# Side-chain requirements of a minibinder against TsaE

The binder covered a largely hydrophobic stretch of β-strands, bordered by loops bearing acidic residues, on the tRNA threonylcarbamoyladenosine biosynthesis protein TsaE from Acidimicrobiales. Every structure and binding outcome described here came from computational prediction rather than measurement.

Target sequence: MTSPELVLQTAGADQTRALAGAIAPLCQPGDMLLLAGDLGAGKTTFAQGFGAGLGITETITSPTFTLVRHYAVSGHPPLRTLLHADVYRLDRLQEIVDLGLGELVDDGGVALVEWGDVAEPVLGEGSLAIALLAAGHDDHRVISVRAAGTTWCTRWTALQAALAPWRAEP

Starting 63-residue minibinder: SYLRRRKRELQQEFVAIFFGLFDISVKKEKSEADRAERDRLLAEYREVQRQIQEVEEEMRRAQ

The predicted pose of the binder on its target:
């Protein structure tokens, strides 16, 4: 099975937010996005842009101490909720994911999960893996995106088009 | 320089490991081989993170 993959580049926080904002409207209820990367690589910046792309006006902050934050989404049906998680321990994340998949779909929700400490989460078919890496001394980032499942196969062309402005050159 | 090149190589390994773990995680049914590969990748993930921390510390000392 071949999983589709994209490699993107951004030159600063504004571009990282714009890239994340371009992904957000393509999401559907039950989608889960895993964010990985170093501290300072831009995971919270990505989350801010993602939320802005869903029209969220509340300040999006790291949920590390609270584990999970919920944000109301309006203007992007059928999406109604963003679940933002930053899991210190993956057994807590897996617990949330195991309990919440049906509820996430029923609530019109999408999950953005900052992956910090390593254990295997239970993921659905609407999942994206996103790695953010600092590139050199600058605010440049290399962002790699990998999809799983059939739902993103049907959306892959739209995703490529939305992210074209940041396509990494070979 | 050596440290910047080494960090880039480790970052590439990090992405490969993360995507490998992701590919296993999305499977509806996991075989014994899948679980063994996951365990291997988790061990490699921890080691790569340790090595990135070492390179970053060396880069700080070089400033």
């Amino acid at each position: 099975m071949t999983s589709p993959e994209l490699v993107l580049q951004t030159a600063g926080a504004d571009q990282t937010r714009a890239l994340a904002g371009a992904i957000a409207p393509l999401c559907q209820p039950g989608d889960m996005l895993l964010l990985a990367g170093d501290l300072g690589a831009g995971k919270t910046t990505f989350a801010q842009g993602f939320g802005a792309g869903l029209g969220i006006t509340e300040t999006i902050t790291s949920p590390t101490f609270t584990l999970v934050r919920h944000y109301a989404v309006s203007g992007h049906p059928p999406l109604r909720t963003l679940l933002h998680a930053d899991v210190y321990r993956l057994d807590r994340l897996q617990e949330i994911v195991d309990l919440g998949l049906g509820e996430l779909v029923d609530d019109g929700g999408v999950a953005l999960v900052e992956w910090g400490d390593v254990a295997e989460p239970v993921l659905g078919e609407g999942s994206l893996a996103i790695a953010l890496l600092a590139a050199g001394h600058d605010d440049h980032r290399v962002i790699s995106v990998r999809a799983a499942g059939t739902t993103w196969c049907t959306r892959w062309t739209a995703l490529q088009a939305a992210l074209a402005p940041w396509r990494a050159e070979p | 320089s050596y440290l910047r090149r080494r960090k880039r190589e480790l970052q590439q390994e990090f992405v490969a490991i993360f995507f490998g773990l992701f590919d296993i995680s999305v499977k509806k049914e996991k075989s014994e081989a899948d679980r063994a590969e996951r365990d291997r990748l988790l061990a490699e993930y921890r080691e790569v993170q340790r090595q990135i921390q070492e390179v970053e510390e060396e880069m700080r000392r070089a400033q």

The binder's first helix laid F14, F18, F19 and F22 across the strands, while its second helix faced the loops around target D38 and V118. Each variant was made from the working design, the best sequence up to that point.

## L21E and V26S

In the first helix, L21 grazed target W115 and V118, and V26 rested against L123 and A148. Together, the mutations were predicted to impair binding severely. E21 formed hydrogen bonds with W115 and the A119 backbone, but S26 scarcely reached its neighbours and the binder shifted. The new bonds apparently could not offset the lost hydrophobic packing.

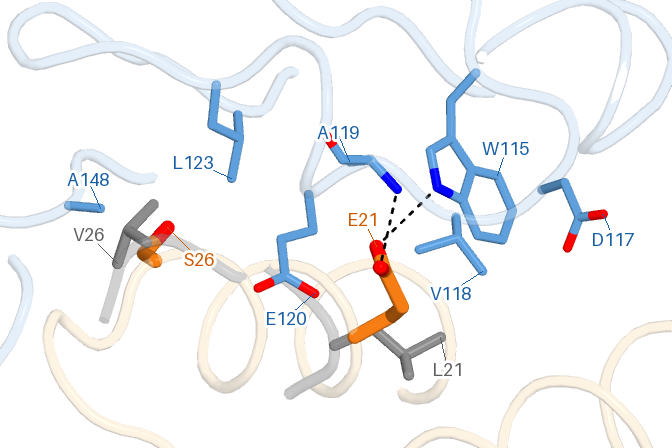
L21E and V26S near target W115, A119, L123 and A148, with old side chains in gray, new ones in orange and target residues in blue. Only one of the repeated predictions is pictured each time, with dashes for its possible hydrogen bonds; a bond that most other predictions lack is treated as absent in the text.

## F19Y and I52A

Binder F19 lay against target E5, A129 and S144 to R146, while I52 in the second helix brushed D38. This pair was predicted to be very harmful, and the binder could not be placed reliably. The added hydroxyl may have fitted poorly, or alanine may have weakened the binder's own packing.

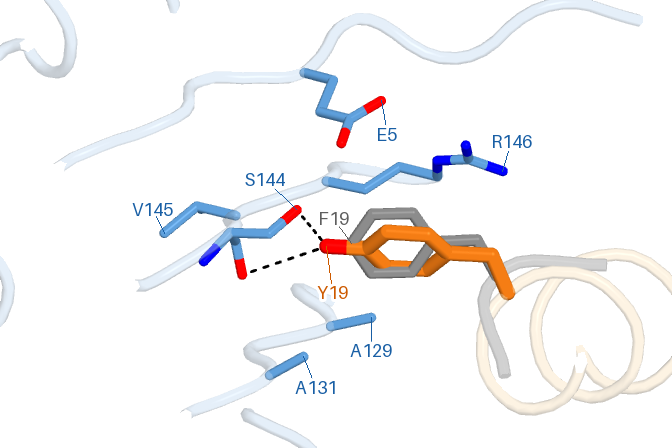
F19Y beside target E5, A129 and S144 to R146.

## F18W

Binder F18 occupied a hydrophobic patch formed by target L34, A36, W115 and A129 to A131. Tryptophan was predicted to impair binding. It reached L35 but lost A131, and binder F14 lost G37, suggesting that the larger ring fitted less neatly.

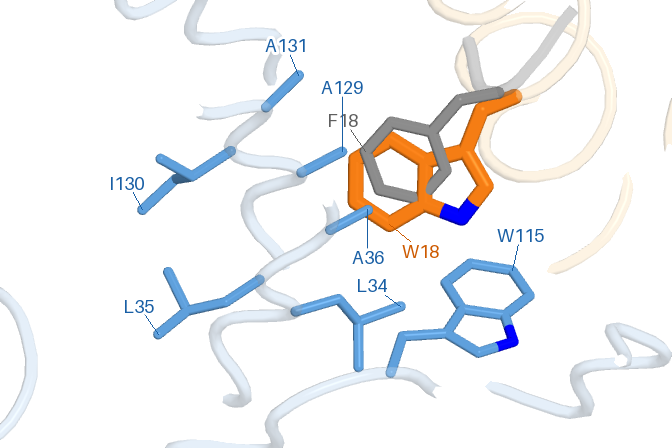
F18W among target L34 to A36, W115 and A129 to A131.

## I24N and R38K

Binder I24 lay at the fringe of target E120, with which R38 in the second helix formed a salt bridge. The variant was predicted to be harmful. K38 kept the bridge without arginine's packing, N24 made no lasting contact, and binder Q11 lost its hydrogen bond to the A134 backbone. Either mutation could have been responsible.

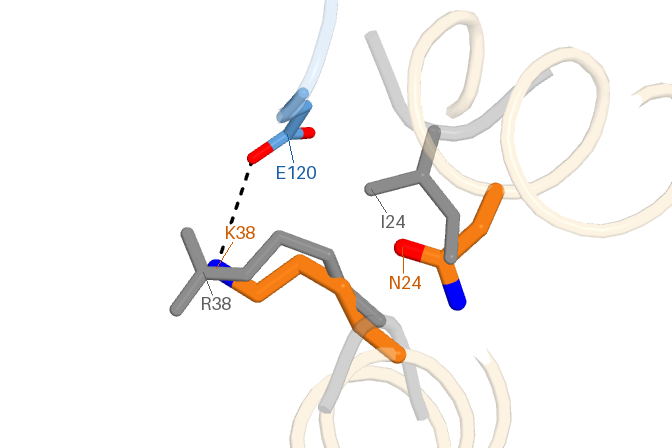
I24N and R38K with target E120.

## V26N

Binder V26, which touched target L123 and A148, was next changed alone. Asparagine was predicted to impair binding greatly. It retained A148 but lost L123, and the Q11 hydrogen bond again disappeared. A polar amide was probably a poor partner for the leucine.

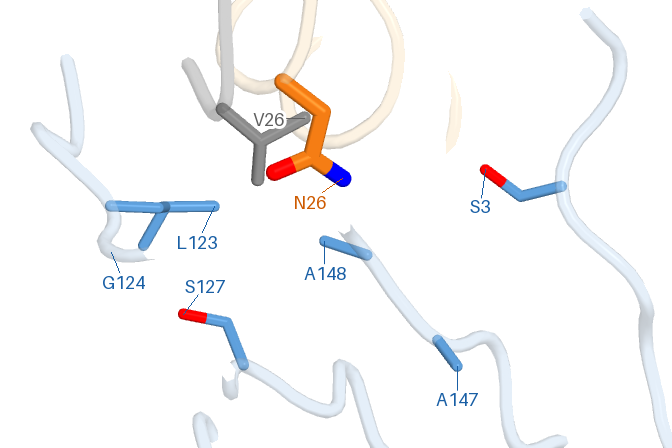
V26N near target L123 and A148.

## K7L and E56Q

Target D38 lay just within reach of K7 in the first helix and close to the like-charged E56 in the second. These mutations were predicted to improve binding, and both entered the working design. Q56 hydrogen-bonded to D38, L7 had no persistent target contact, and binder Y45 and R46 gained contacts with D117. Relief of charge repulsion was a plausible cause, although neither mutation was tested alone.

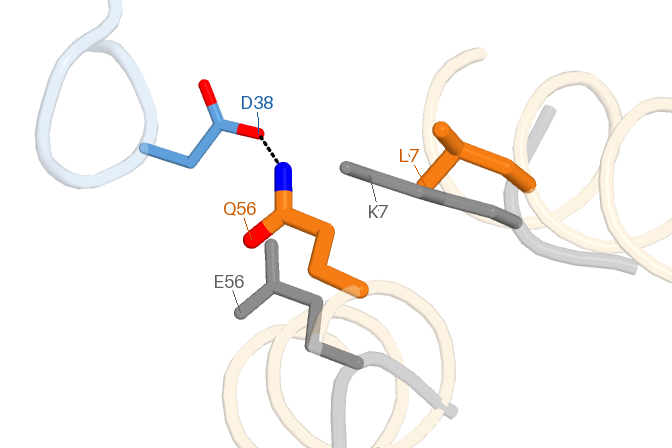
K7L and E56Q around target D38.

## F19Q

Glutamine replaced the binder ring that spanned target E5, A129 and S144 to R146. The change was predicted to be strongly harmful. No dependable binding arrangement emerged, perhaps because a flexible polar chain could not substitute for a broad nonpolar face.

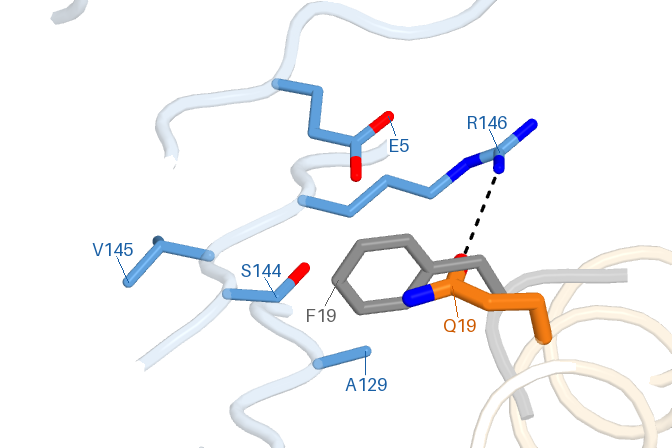
F19Q with target E5, A129 and S144 to R146.

## Q49M

In the second helix, Q49 made only glancing contact with target D117. Methionine was predicted to be harmless, but offered no clear gain and was not retained. It settled against D38, whose charged side chain probably offered little to a hydrophobic partner.

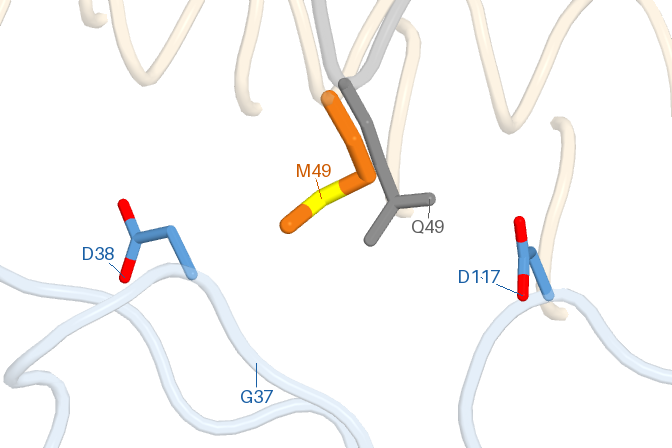
Q49M near target G37, D38 and D117.

## D23N and Q56E

Binder D23 formed a salt bridge with target R146, and Q56 a hydrogen bond with D38. Changing both was predicted to impair binding severely, leaving the binder's position uncertain. Removing an attractive charge pair while restoring a repulsive one was the likely cause, but their shares could not be separated.

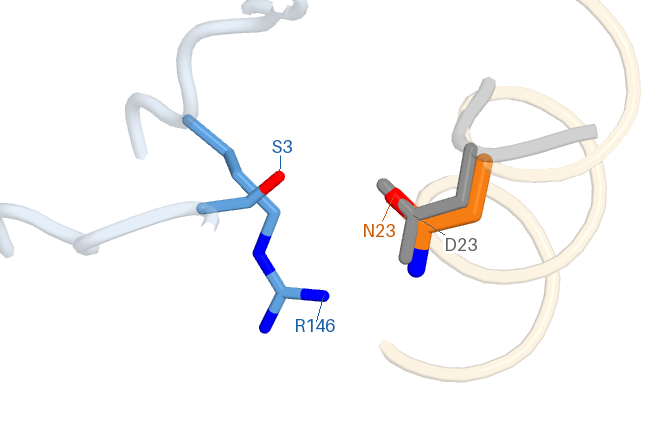
D23N beside target S3 and R146.

## R4E

Near the binder's amino terminus, R4 touched and hydrogen-bonded to target H137. Reversing its charge was predicted to be essentially neutral, and the working design kept arginine. E4 only skimmed H137, suggesting that this peripheral bond contributed little.

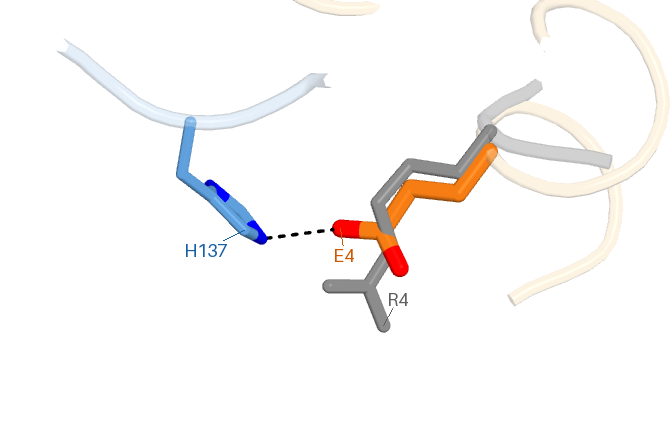
R4E next to target H137.

## F18E and K30R

Binder F18 covered the patch around target L34 and W115, while loop residue K30 paired with E120. The combination was predicted to be very harmful and yielded no trustworthy complex. Since arginine preserved the positive charge, placing a carboxylate on the hydrophobic patch seemed the likelier problem, though it was not isolated.

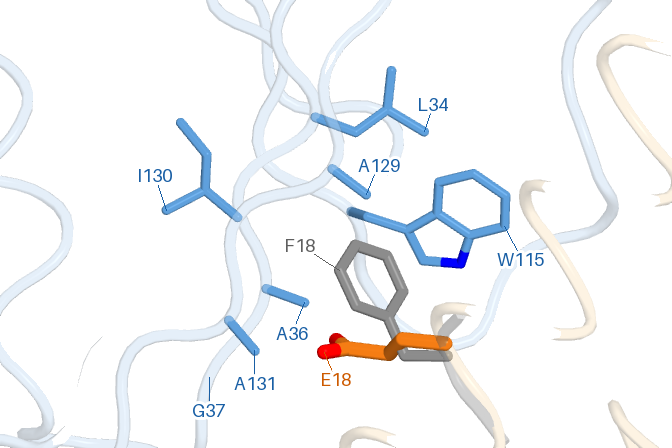
F18E, overlaid on the earlier design's pose, among target L34, A36, W115 and A131.

## F22L and Q56E

Binder F22 nestled among target L34, L123, S127 to A129 and R146 to A148, and Q56 bonded to D38. This variant was predicted to impair binding greatly. L22 reached only P121, L123 and A129, while E56 again faced a like charge. Poorer filling and renewed repulsion may both have contributed.

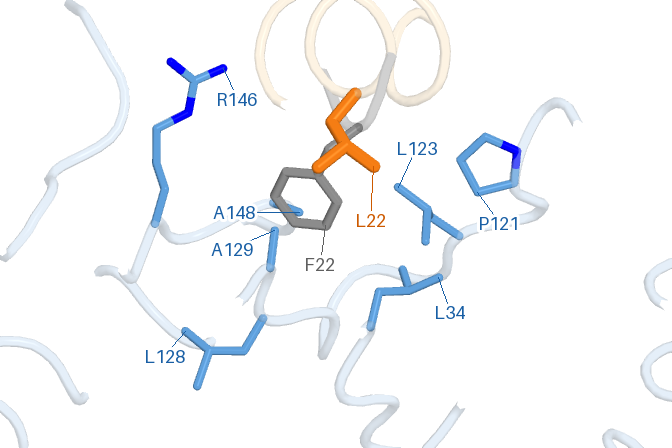
F22L amid target P121, L123, A129 and R146.

## F14N and I24R

Binder F14 covered target A36, G37 and L133, whereas I24 had no stable partner on the target. The mutations were predicted to be highly harmful. Neither new residue engaged the target consistently, and binder Q11, F18 and F19 lost contacts. Removal of the ring could explain this, although an effect of R24 remained possible.

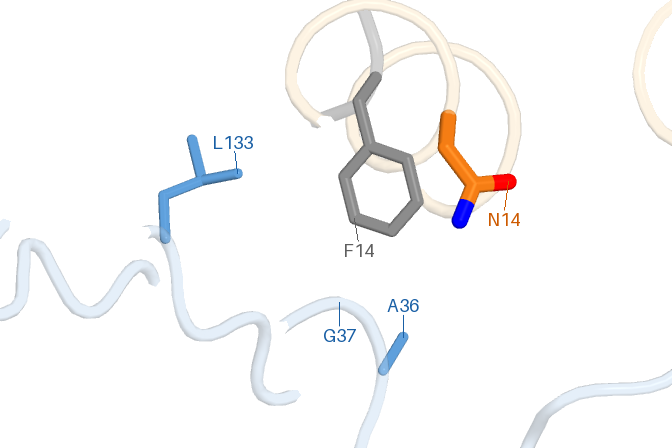
F14N beside target A36, G37 and L133.

## F18H

Histidine put a smaller, more polar ring where binder F18 had met target L34, A36, W115 and A129 to A131. It was predicted to impair binding severely. H18 gained a hydrogen bond to the I130 backbone but lost L34 and A129, implying that nonpolar coverage mattered more.

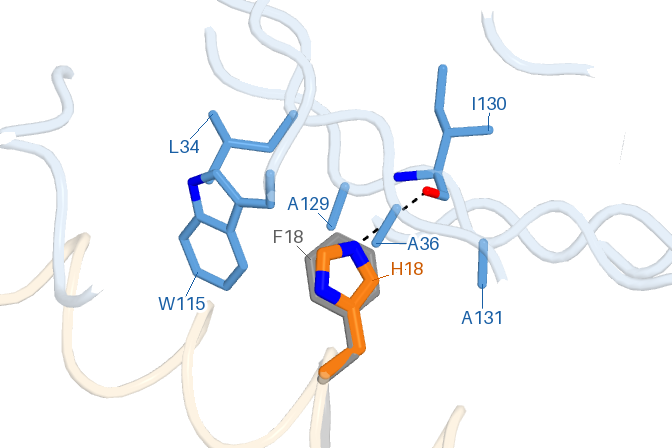
F18H among target L34, W115, A129 and I130.

## F19L

Leucine preserved the hydrophobic character of binder F19, which contacted target E5, A129 and S144 to R146. The mutation was predicted to be very harmful, and no reliable placement was found. Hydrophobicity alone therefore seemed insufficient without the size and flatness of phenylalanine.

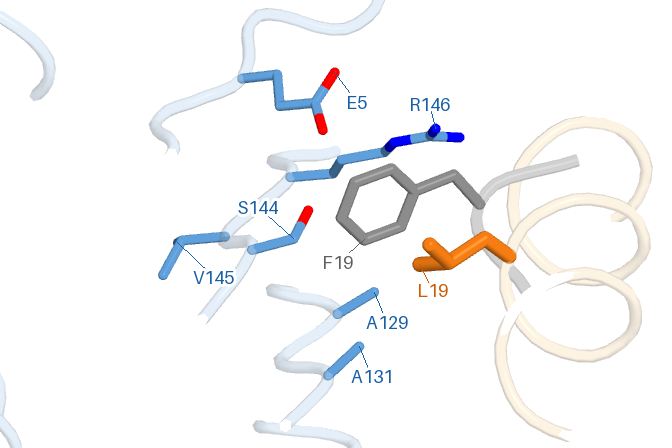
F19L near target E5, A129 and S144 to R146.

## F22W and Y45A

Binder F22 filled the site lined by target L123, A129 and A148, while Y45 in the second helix leaned on D117. The pair was predicted to impair binding greatly. The complex was too uncertain to show whether crowding by tryptophan or loss of tyrosine mattered more.

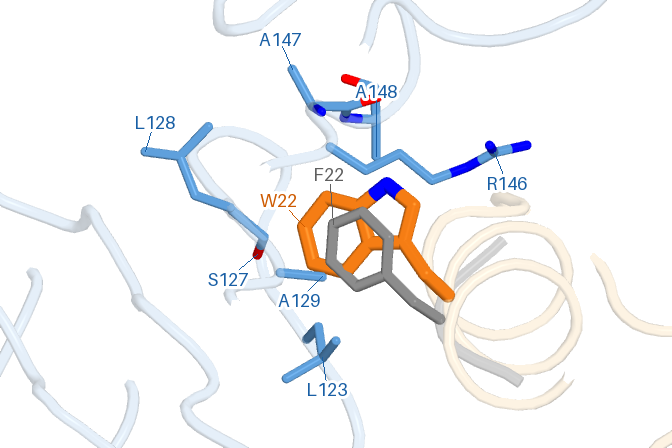
F22W, superimposed on the earlier design's pose, with target L123, A129 and R146 to A148.

## F22D

Aspartate replaced binder F22 among target L34, L123, S127 to A129 and R146 to A148. This single mutation was predicted to be severely harmful, with no credible docking arrangement. A short, charged side chain would probably leave the site unfilled and be costly to remove from water.

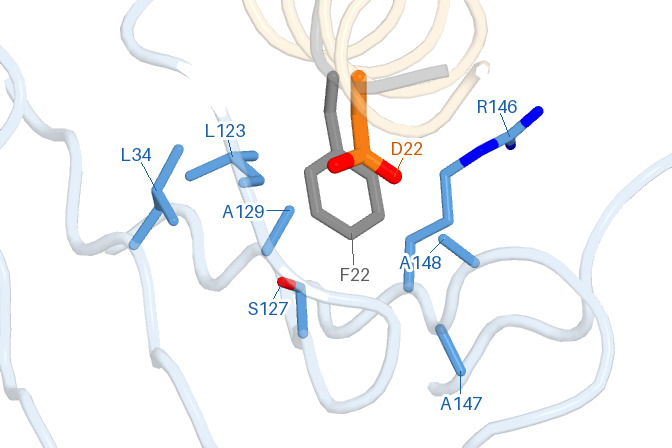
F22D, laid onto the earlier design's pose, near target L34, L123, A129 and R146.

## S25F

Toward the end of the first helix, the small S25 contacted target L123. Phenylalanine was predicted to be helpful and joined the working design. Its ring kept L123 and added L34, W115, E120 and P121, while binder L42 gained contact with W115. It probably covered nonpolar surface that serine had left unused.

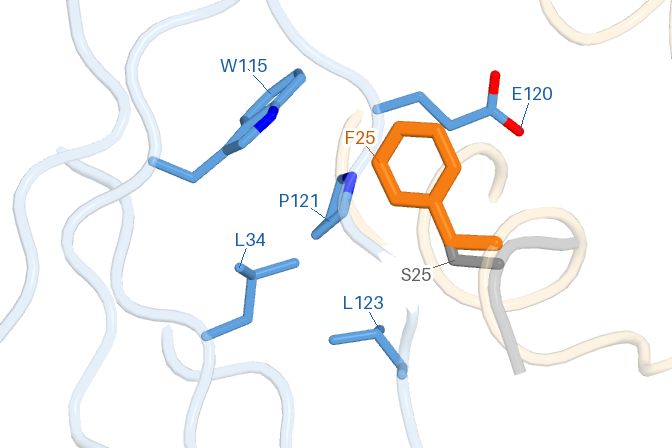
S25F among target L34, W115, E120, P121 and L123.

## The design carrying K7L, S25F and E56Q

The best design combined these three mutations, which together were predicted to improve binding greatly over the start. Its interface was modelled with confidence.

Final sequence: SYLRRRLRELQQEFVAIFFGLFDIFVKKEKSEADRAERDRLLAEYREVQRQIQEVQEEMRRAQ

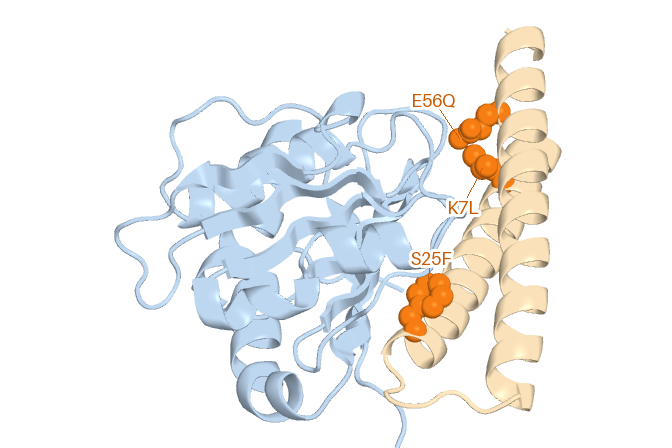
The final complex, with the target in pale blue, the binder in pale orange and the K7L, S25F and E56Q side chains as orange spheres.

The predictions favored a binder helix presenting phenylalanines at 14, 18, 19, 22 and 25, with nonpolar valine at 26. Single mutations supported each of these except F14, which was changed only in a pair. Fit appeared to matter as much as hydrophobicity: added bulk helped at 25, whereas tryptophan at 18 and leucine at 19 were disfavored.

Around this core, the favored designs paired binder D23 with target R146, K30 and R38 with E120, and R46 with D117, and offered neutral Q11 and Q56 to D38. Binder positions 4 and 49 each tolerated the substitution tried. The predictions argued against polar or charged residues in the hydrophobic core, against shrinking its rings and, less directly, against an acidic side chain facing target D38.